Notebook: a nanobody against the DNA binding domain of a methyltransferase

The target is the DNA binding domain of 6-O-methylguanine DNA methyltransferase from Corynebacterium; the sequence may be one domain of the protein. The binder is a nanobody of 126 residues, and both chains are numbered sequentially.

Target sequence: MSSPELADRVLAIVARIPRGQVMTYGEVGAEAGCGPRQVGRIMRECGSEVAWWRVVRADGSSALAERARPHWLADGLPMRGERVDLRSLGPESPE
Starting nanobody: QVQLVESGGGLVQAGGSLRLSCAVSGRVSAGSAYGWFRQAPGKEREFVATITRIAGKTLYADSVKGRFTISRDTAKNMVFLQMNSLKIEDTALYYCAVSRRGDFGSEFNPNDYAYWGQGTQVTVSS

The target surface of interest combines helical residues (Ile13, Arg16, Gly26, Glu27, Ala30, Glu31, Ala32) with loops around Gln21 to Thr24, Gly33 and Leu89 to Glu95. It mixes acidic side chains with small and nonpolar ones. The starting nanobody has no dependable modelled position on it. The structures and outcomes here are all computed, so every remark about binding is a forecast from models, not a measurement.

Round 1 tests I54L in CDR2 of the starting nanobody. Predicted binding is far stronger, and the mutant becomes the parent. There is no trustworthy earlier pose to compare, but Leu54 now sits against target Arg16 and Glu31, and its backbone hydrogen-bonds to both. Ile and Leu are equally greasy, so the difference probably lies in side-chain shape.

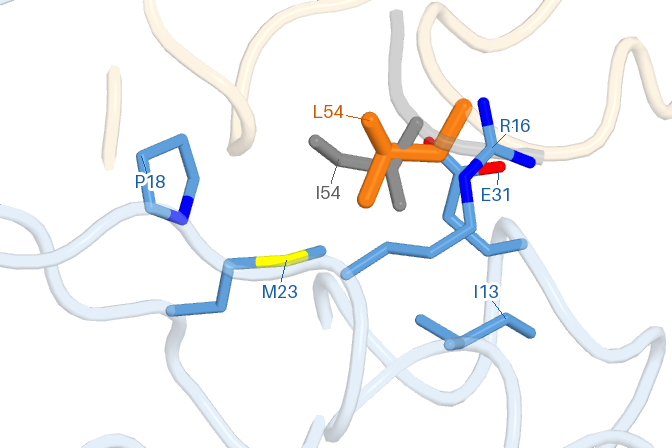
Close-up of I54L, with the old side chain gray, the new one orange and target residues including Arg16 and Glu31 blue. Throughout, dashed lines are the polar contacts of just the one model drawn; a bond that most other predictions lack is treated as absent in the text.

Round 2 combines A30V in CDR1 with R100E/R101V in CDR3. The set is computed to be strongly unfavorable, and the parent stays. In the parent, Ala30 rests on target Met23 and its backbone bonds to Gln21; Arg100 grazes Glu27; Arg101 forms a salt bridge with Glu27, bonds to the backbones of Val22 and Gly90, and lies against Gly90 and Pro91. The mutant has no reliable pose. Losing positive charge beside Glu27 is a likely contributor, though the three mutations cannot be separated.

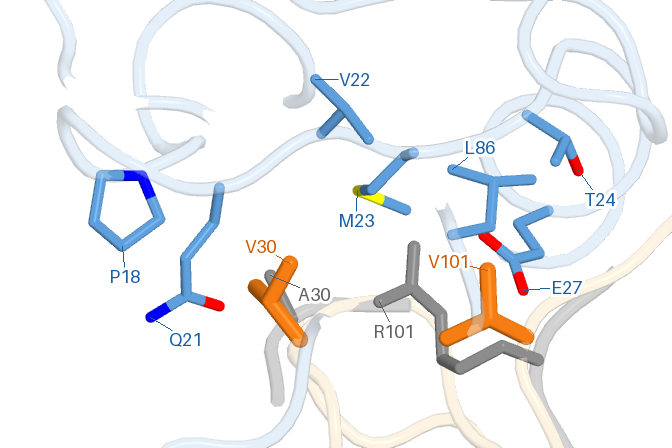
Close-up of A30V and R101V, with target residues including Gln21, Met23 and Glu27.

Round 3 returns to CDR2 with L54M. This mutation is predicted to be highly deleterious, so Leu54 is kept. The parent's contacts with Arg16 and Glu31 can no longer be placed with any certainty. Met is also nonpolar, which suggests that greasiness alone is not enough and that the shape of Leu matters here.

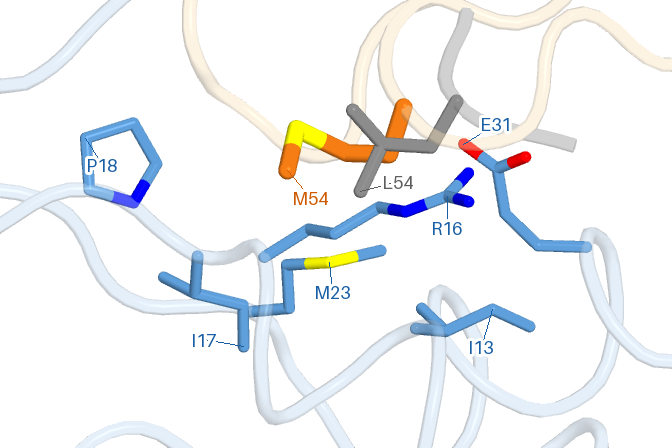
Close-up of L54M, with target residues including Arg16, Met23 and Glu31.

Round 4 places a large side chain in CDR3 with G102L. Predicted binding is much weaker; the parent is unchanged. Gly102 has no side chain, and its backbone hydrogen-bonds to target Glu27. With Leu the model finds no settled arrangement, perhaps because the added bulk does not fit where the backbone comes so close.

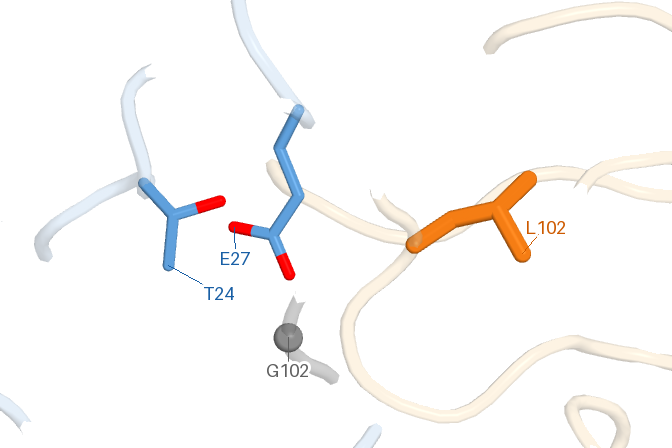
Close-up of G102L, the variant laid onto the earlier design's pose, with target residues Thr24 and Glu27.

Round 5 tries G31H in CDR1. The result is computed to be severely unfavorable, and Gly31 remains. In the parent this glycine lightly touches target Met23 and Glu27. The His variant yields no dependable interface, and the plainest inference is that there is little room for a side chain.

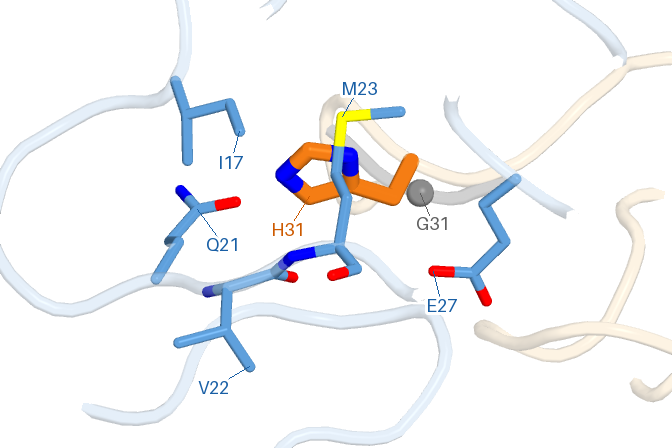
Close-up of G31H, the variant laid onto the earlier design's pose, with target residues including Met23 and Glu27.

Round 6 makes F104S in CDR3. It is predicted to be very deleterious, and the mutation is dropped. Phe104 lies against target Glu27 and Ala30 in the parent, whereas the Ser variant has no convincing pose. One possibility is that a polar hydroxyl suits this spot poorly.

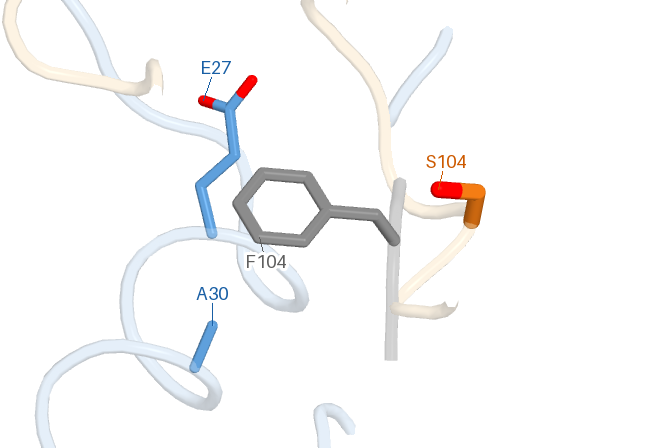
Close-up of F104S, with target residues Glu27 and Ala30.

Round 7 pairs S32V in CDR1 with K57R in CDR2. Together they are predicted to be beneficial, and the double mutant becomes the parent. Ser32 only grazed target Pro91, while Val32 rests firmly on it, a sensible match of nonpolar surfaces. Residue 57 shifts from Glu31 to Ala32 and Gly33. Leu54 also gains contact with Met23, while Ser29 loses its packing on Pro91. The pair does not show which mutation helps.

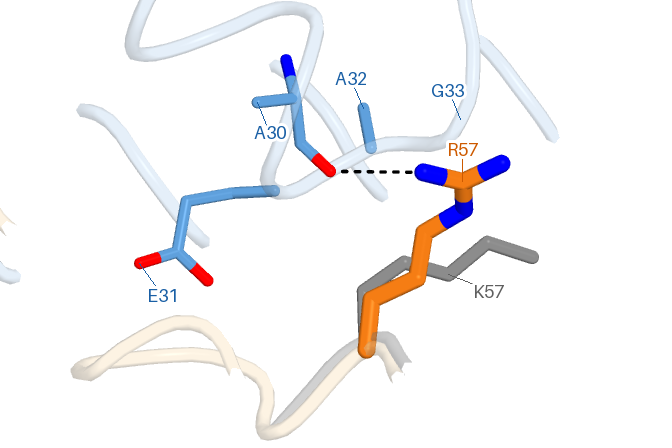
Close-up of K57R, with target residues Ala30, Glu31, Ala32 and Gly33.

Round 8 joins R27L/A30G in CDR1 with A55S in CDR2. Predicted binding falls sharply, and the parent holds. Before the change, Arg27 shares a backbone hydrogen bond with target Ser93 and lies along Ser93 and Glu95; Ala30 touches Met23 and bonds through its backbone to Gln21; Ala55 does likewise with Glu31. No reliable pose survives. Removing the positive charge near Glu95 may contribute, but three mutations share the result.

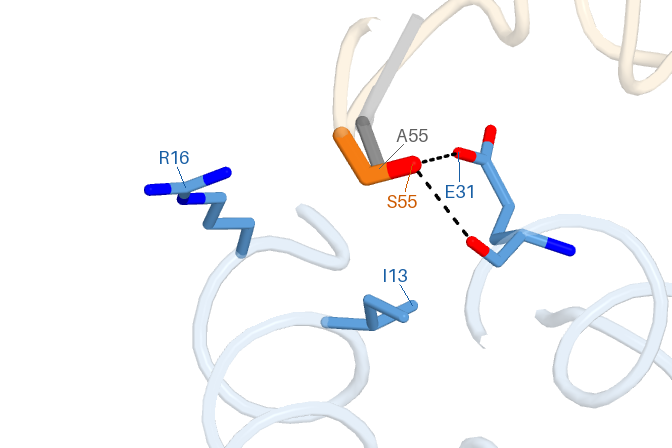
Close-up of A55S, with target residues Ile13, Arg16 and Glu31.

Round 9 combines S29L/V32R in CDR1 with A55V in CDR2. The set is computed to be unfavorable, so the parent is retained. Arg32 gains a salt bridge with target Glu27 and still touches Pro91, and Val55 keeps its predecessor's contacts with Glu31. Leu29, however, trades the hydrogen bonds of Ser29 to Gly90 and Pro91 for packing on Gln21, Leu89 and Gly90. Backbone bonds from Gln1 and Val2 to Glu92, and from Arg27 to Ser93, also go. These polar losses may outweigh the new salt bridge.

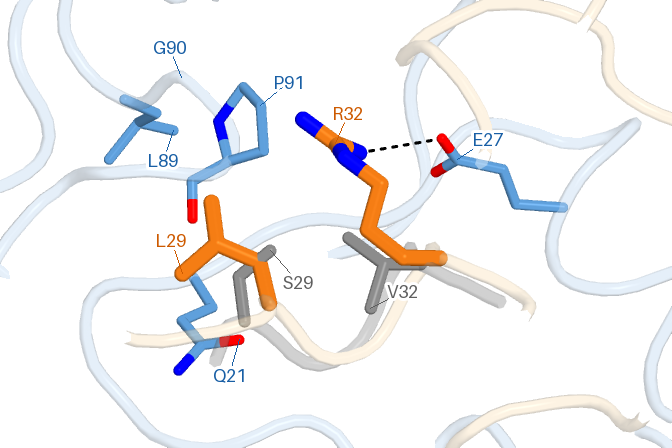
Close-up of S29L and V32R, with target residues including Glu27, Gly90 and Pro91.

Round 10 isolates position 57 with R57G. Predicted binding is far weaker, and Arg57 stays. The parent's Arg57 covers target Ala32 and Gly33; glycine has no side chain to do so, and the pose becomes unreliable. The inference is that a side chain with reach is useful here.

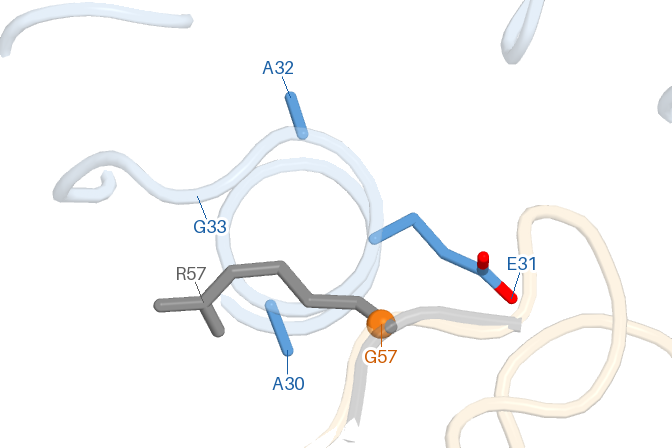
Close-up of R57G, with target residues Ala30, Glu31, Ala32 and Gly33.

Round 11 pairs S29F in CDR1 with G105D in CDR3. The combination is predicted to be roughly neutral, and the parent carries on. Phe29 gains packing on target Glu27, Gly90 and Pro91 but gives up the hydrogen bonds of Ser29. Residue 105 has no steady contact either way. Asp103 picks up Gly26, while Val2 loses Glu92 and Arg27 loses its bond with Ser93. Gains and losses may simply cancel.

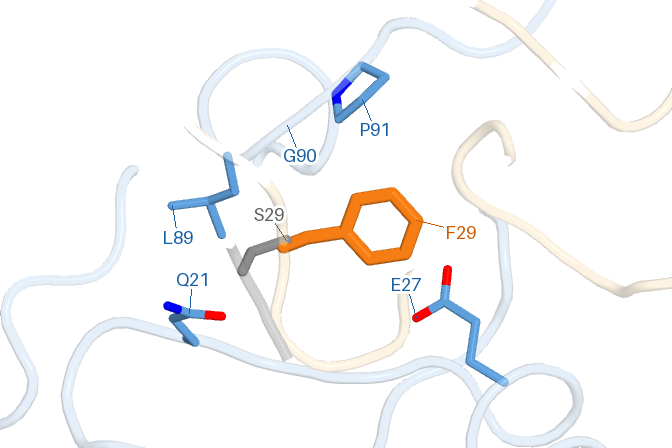
Close-up of S29F, with target residues including Glu27, Gly90 and Pro91.

Round 12 makes F108T in CDR3. It is computed to be neither favorable nor unfavorable, and Phe108 is kept for now. Neither side chain holds a steady contact with the target, which fits the flat result.

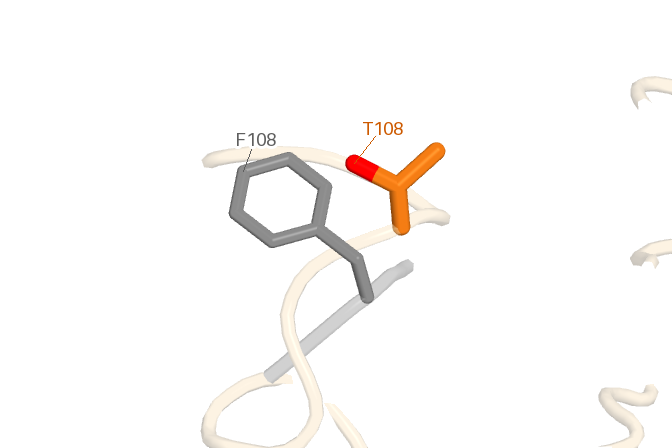
Close-up of F108T, where no target residue is close enough to be drawn.

Round 13 reverses a charge in CDR3 with E107R. Predicted binding is stronger, and the mutant is the new parent. Residue 107 itself merely brushes target Ala30 before and after. Elsewhere, Arg27 now hydrogen-bonds to the backbone of Glu95 while losing its packing on Ser93, and Asp103 bonds to Thr24 and the backbone of Gly26. The contacts do not show how residue 107 would cause this.

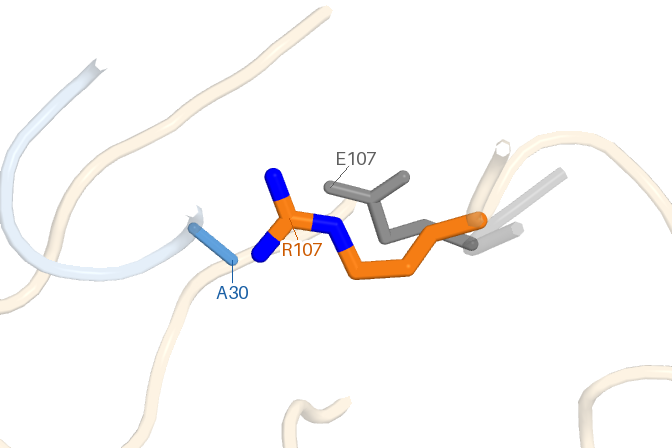
Close-up of E107R, with target residue Ala30.

Round 14 revisits CDR1 with G31E. This is predicted to be severely deleterious, and the parent keeps its glycine. Gly31 still only skims target Met23 and Glu27, and the Glu variant has no dependable pose. Like His, Glu adds bulk; it also brings negative charge near Glu27.

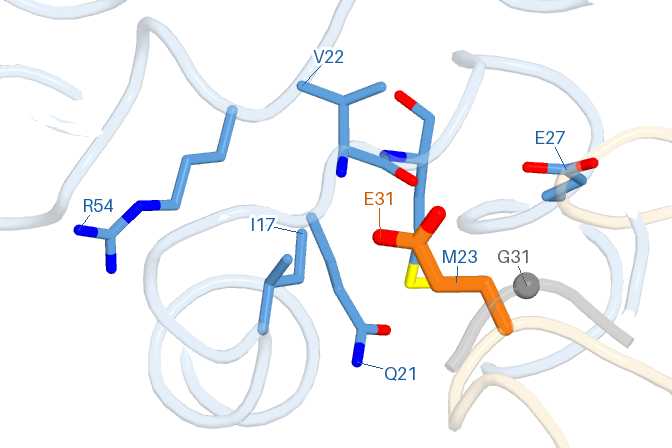
Close-up of G31E, the variant laid onto the earlier design's pose, with target residues including Met23 and Glu27.

Round 15 changes three CDR3 residues at once: F104A/G105D/F108T. The set is predicted to be beneficial and becomes the parent. Phe104 had only light contact with target Glu27 in this parent, whereas Ala104 sits more firmly against it. Asp105 now brushes Ala30, residue 108 remains without steady contact, and Asp103 leaves Ala58. A small nonpolar residue may suit position 104, but the gain belongs to the set.

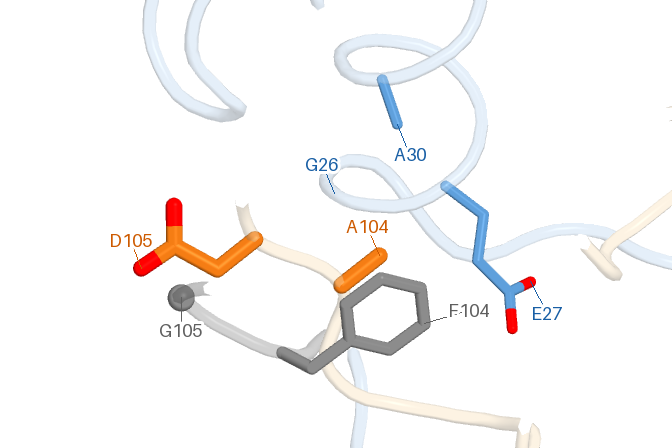
Close-up of F104A and G105D, with target residues Gly26, Glu27 and Ala30.

Round 16 tries the smallest possible side chain at a familiar CDR3 position, G102A. Predicted binding is weaker, and the mutation is not carried forward. The backbone of Gly102 bonds to target Thr24 and Glu27; Ala102 keeps only the Thr24 bond. Asp103 regains Ala58, and binder Arg72 no longer crowds the like-charged Arg16, yet neither offsets the loss. Even one methyl group may be too much here.

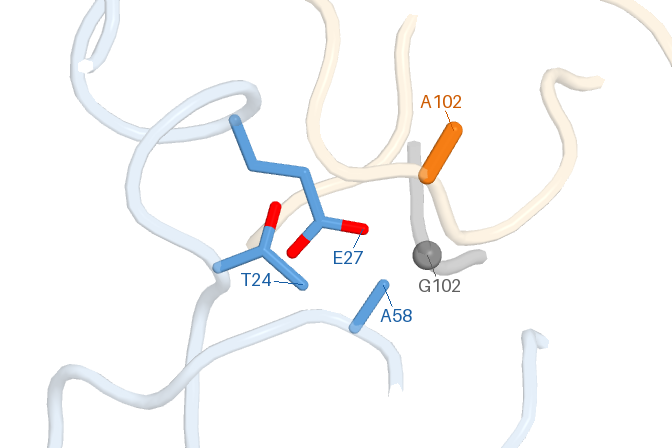
Close-up of G102A, with target residues Thr24, Glu27 and Ala58.

The best design overall is therefore the round 15 parent, with predicted binding far stronger than the start. It carries S32V/I54L/K57R/F104A/G105D/E107R/F108T.

Final nanobody: QVQLVESGGGLVQAGGSLRLSCAVSGRVSAGVAYGWFRQAPGKEREFVATITRLAGRTLYADSVKGRFTISRDTAKNMVFLQMNSLKIEDTALYYCAVSRRGDADSRTNPNDYAYWGQGTQVTVSS

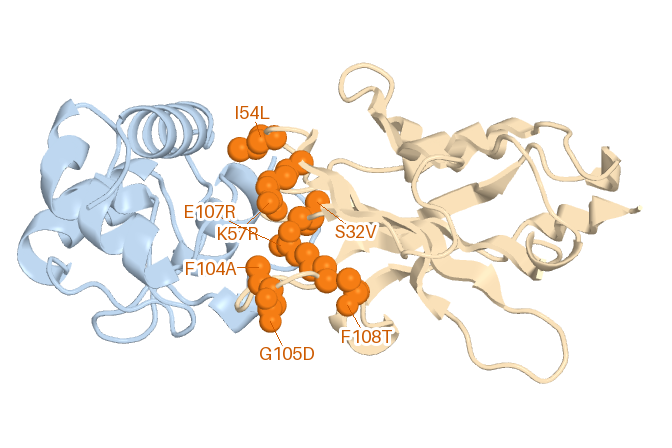
The whole final complex, with the target pale blue, the binder pale orange and the side chains that differ from the start shown as orange spheres.

What does this target want from a binder? In CDR2, the predictions favor Leu at 54, above both Ile and Met, with the backbone of residues 53 to 55 bonding to target Glu31. They also favor a long, basic residue at 57: Gly fails there, although the step from Lys to Arg was never tested alone. In CDR1 and CDR3, Gly31 and Gly102 are best left bare, since every side chain tried at either lowers the prediction.

The target's acidic patches suit positive charge. Arg101 pairs with Glu27 and Arg27 reaches Glu95, though both were replaced only alongside other mutations. A new salt bridge is no guarantee, as V32R showed within its set. Val32 is a reasonable nonpolar partner for Pro91, and Ala30 for Met23, again without isolated tests. Larger nonpolar residues at 29 bring no predicted gain in the sets tried, so Ser29 and its hydrogen bonds are worth keeping.

At 104, Ser is predicted to be poor, while Ala does well in company. Arg at 107 is favored for reasons the contacts leave open, and 108 appears tolerant. In short, the predictions favor preserving the close backbone contacts, placing basic side chains near the acidic ones, and avoiding bulk at the two glycines.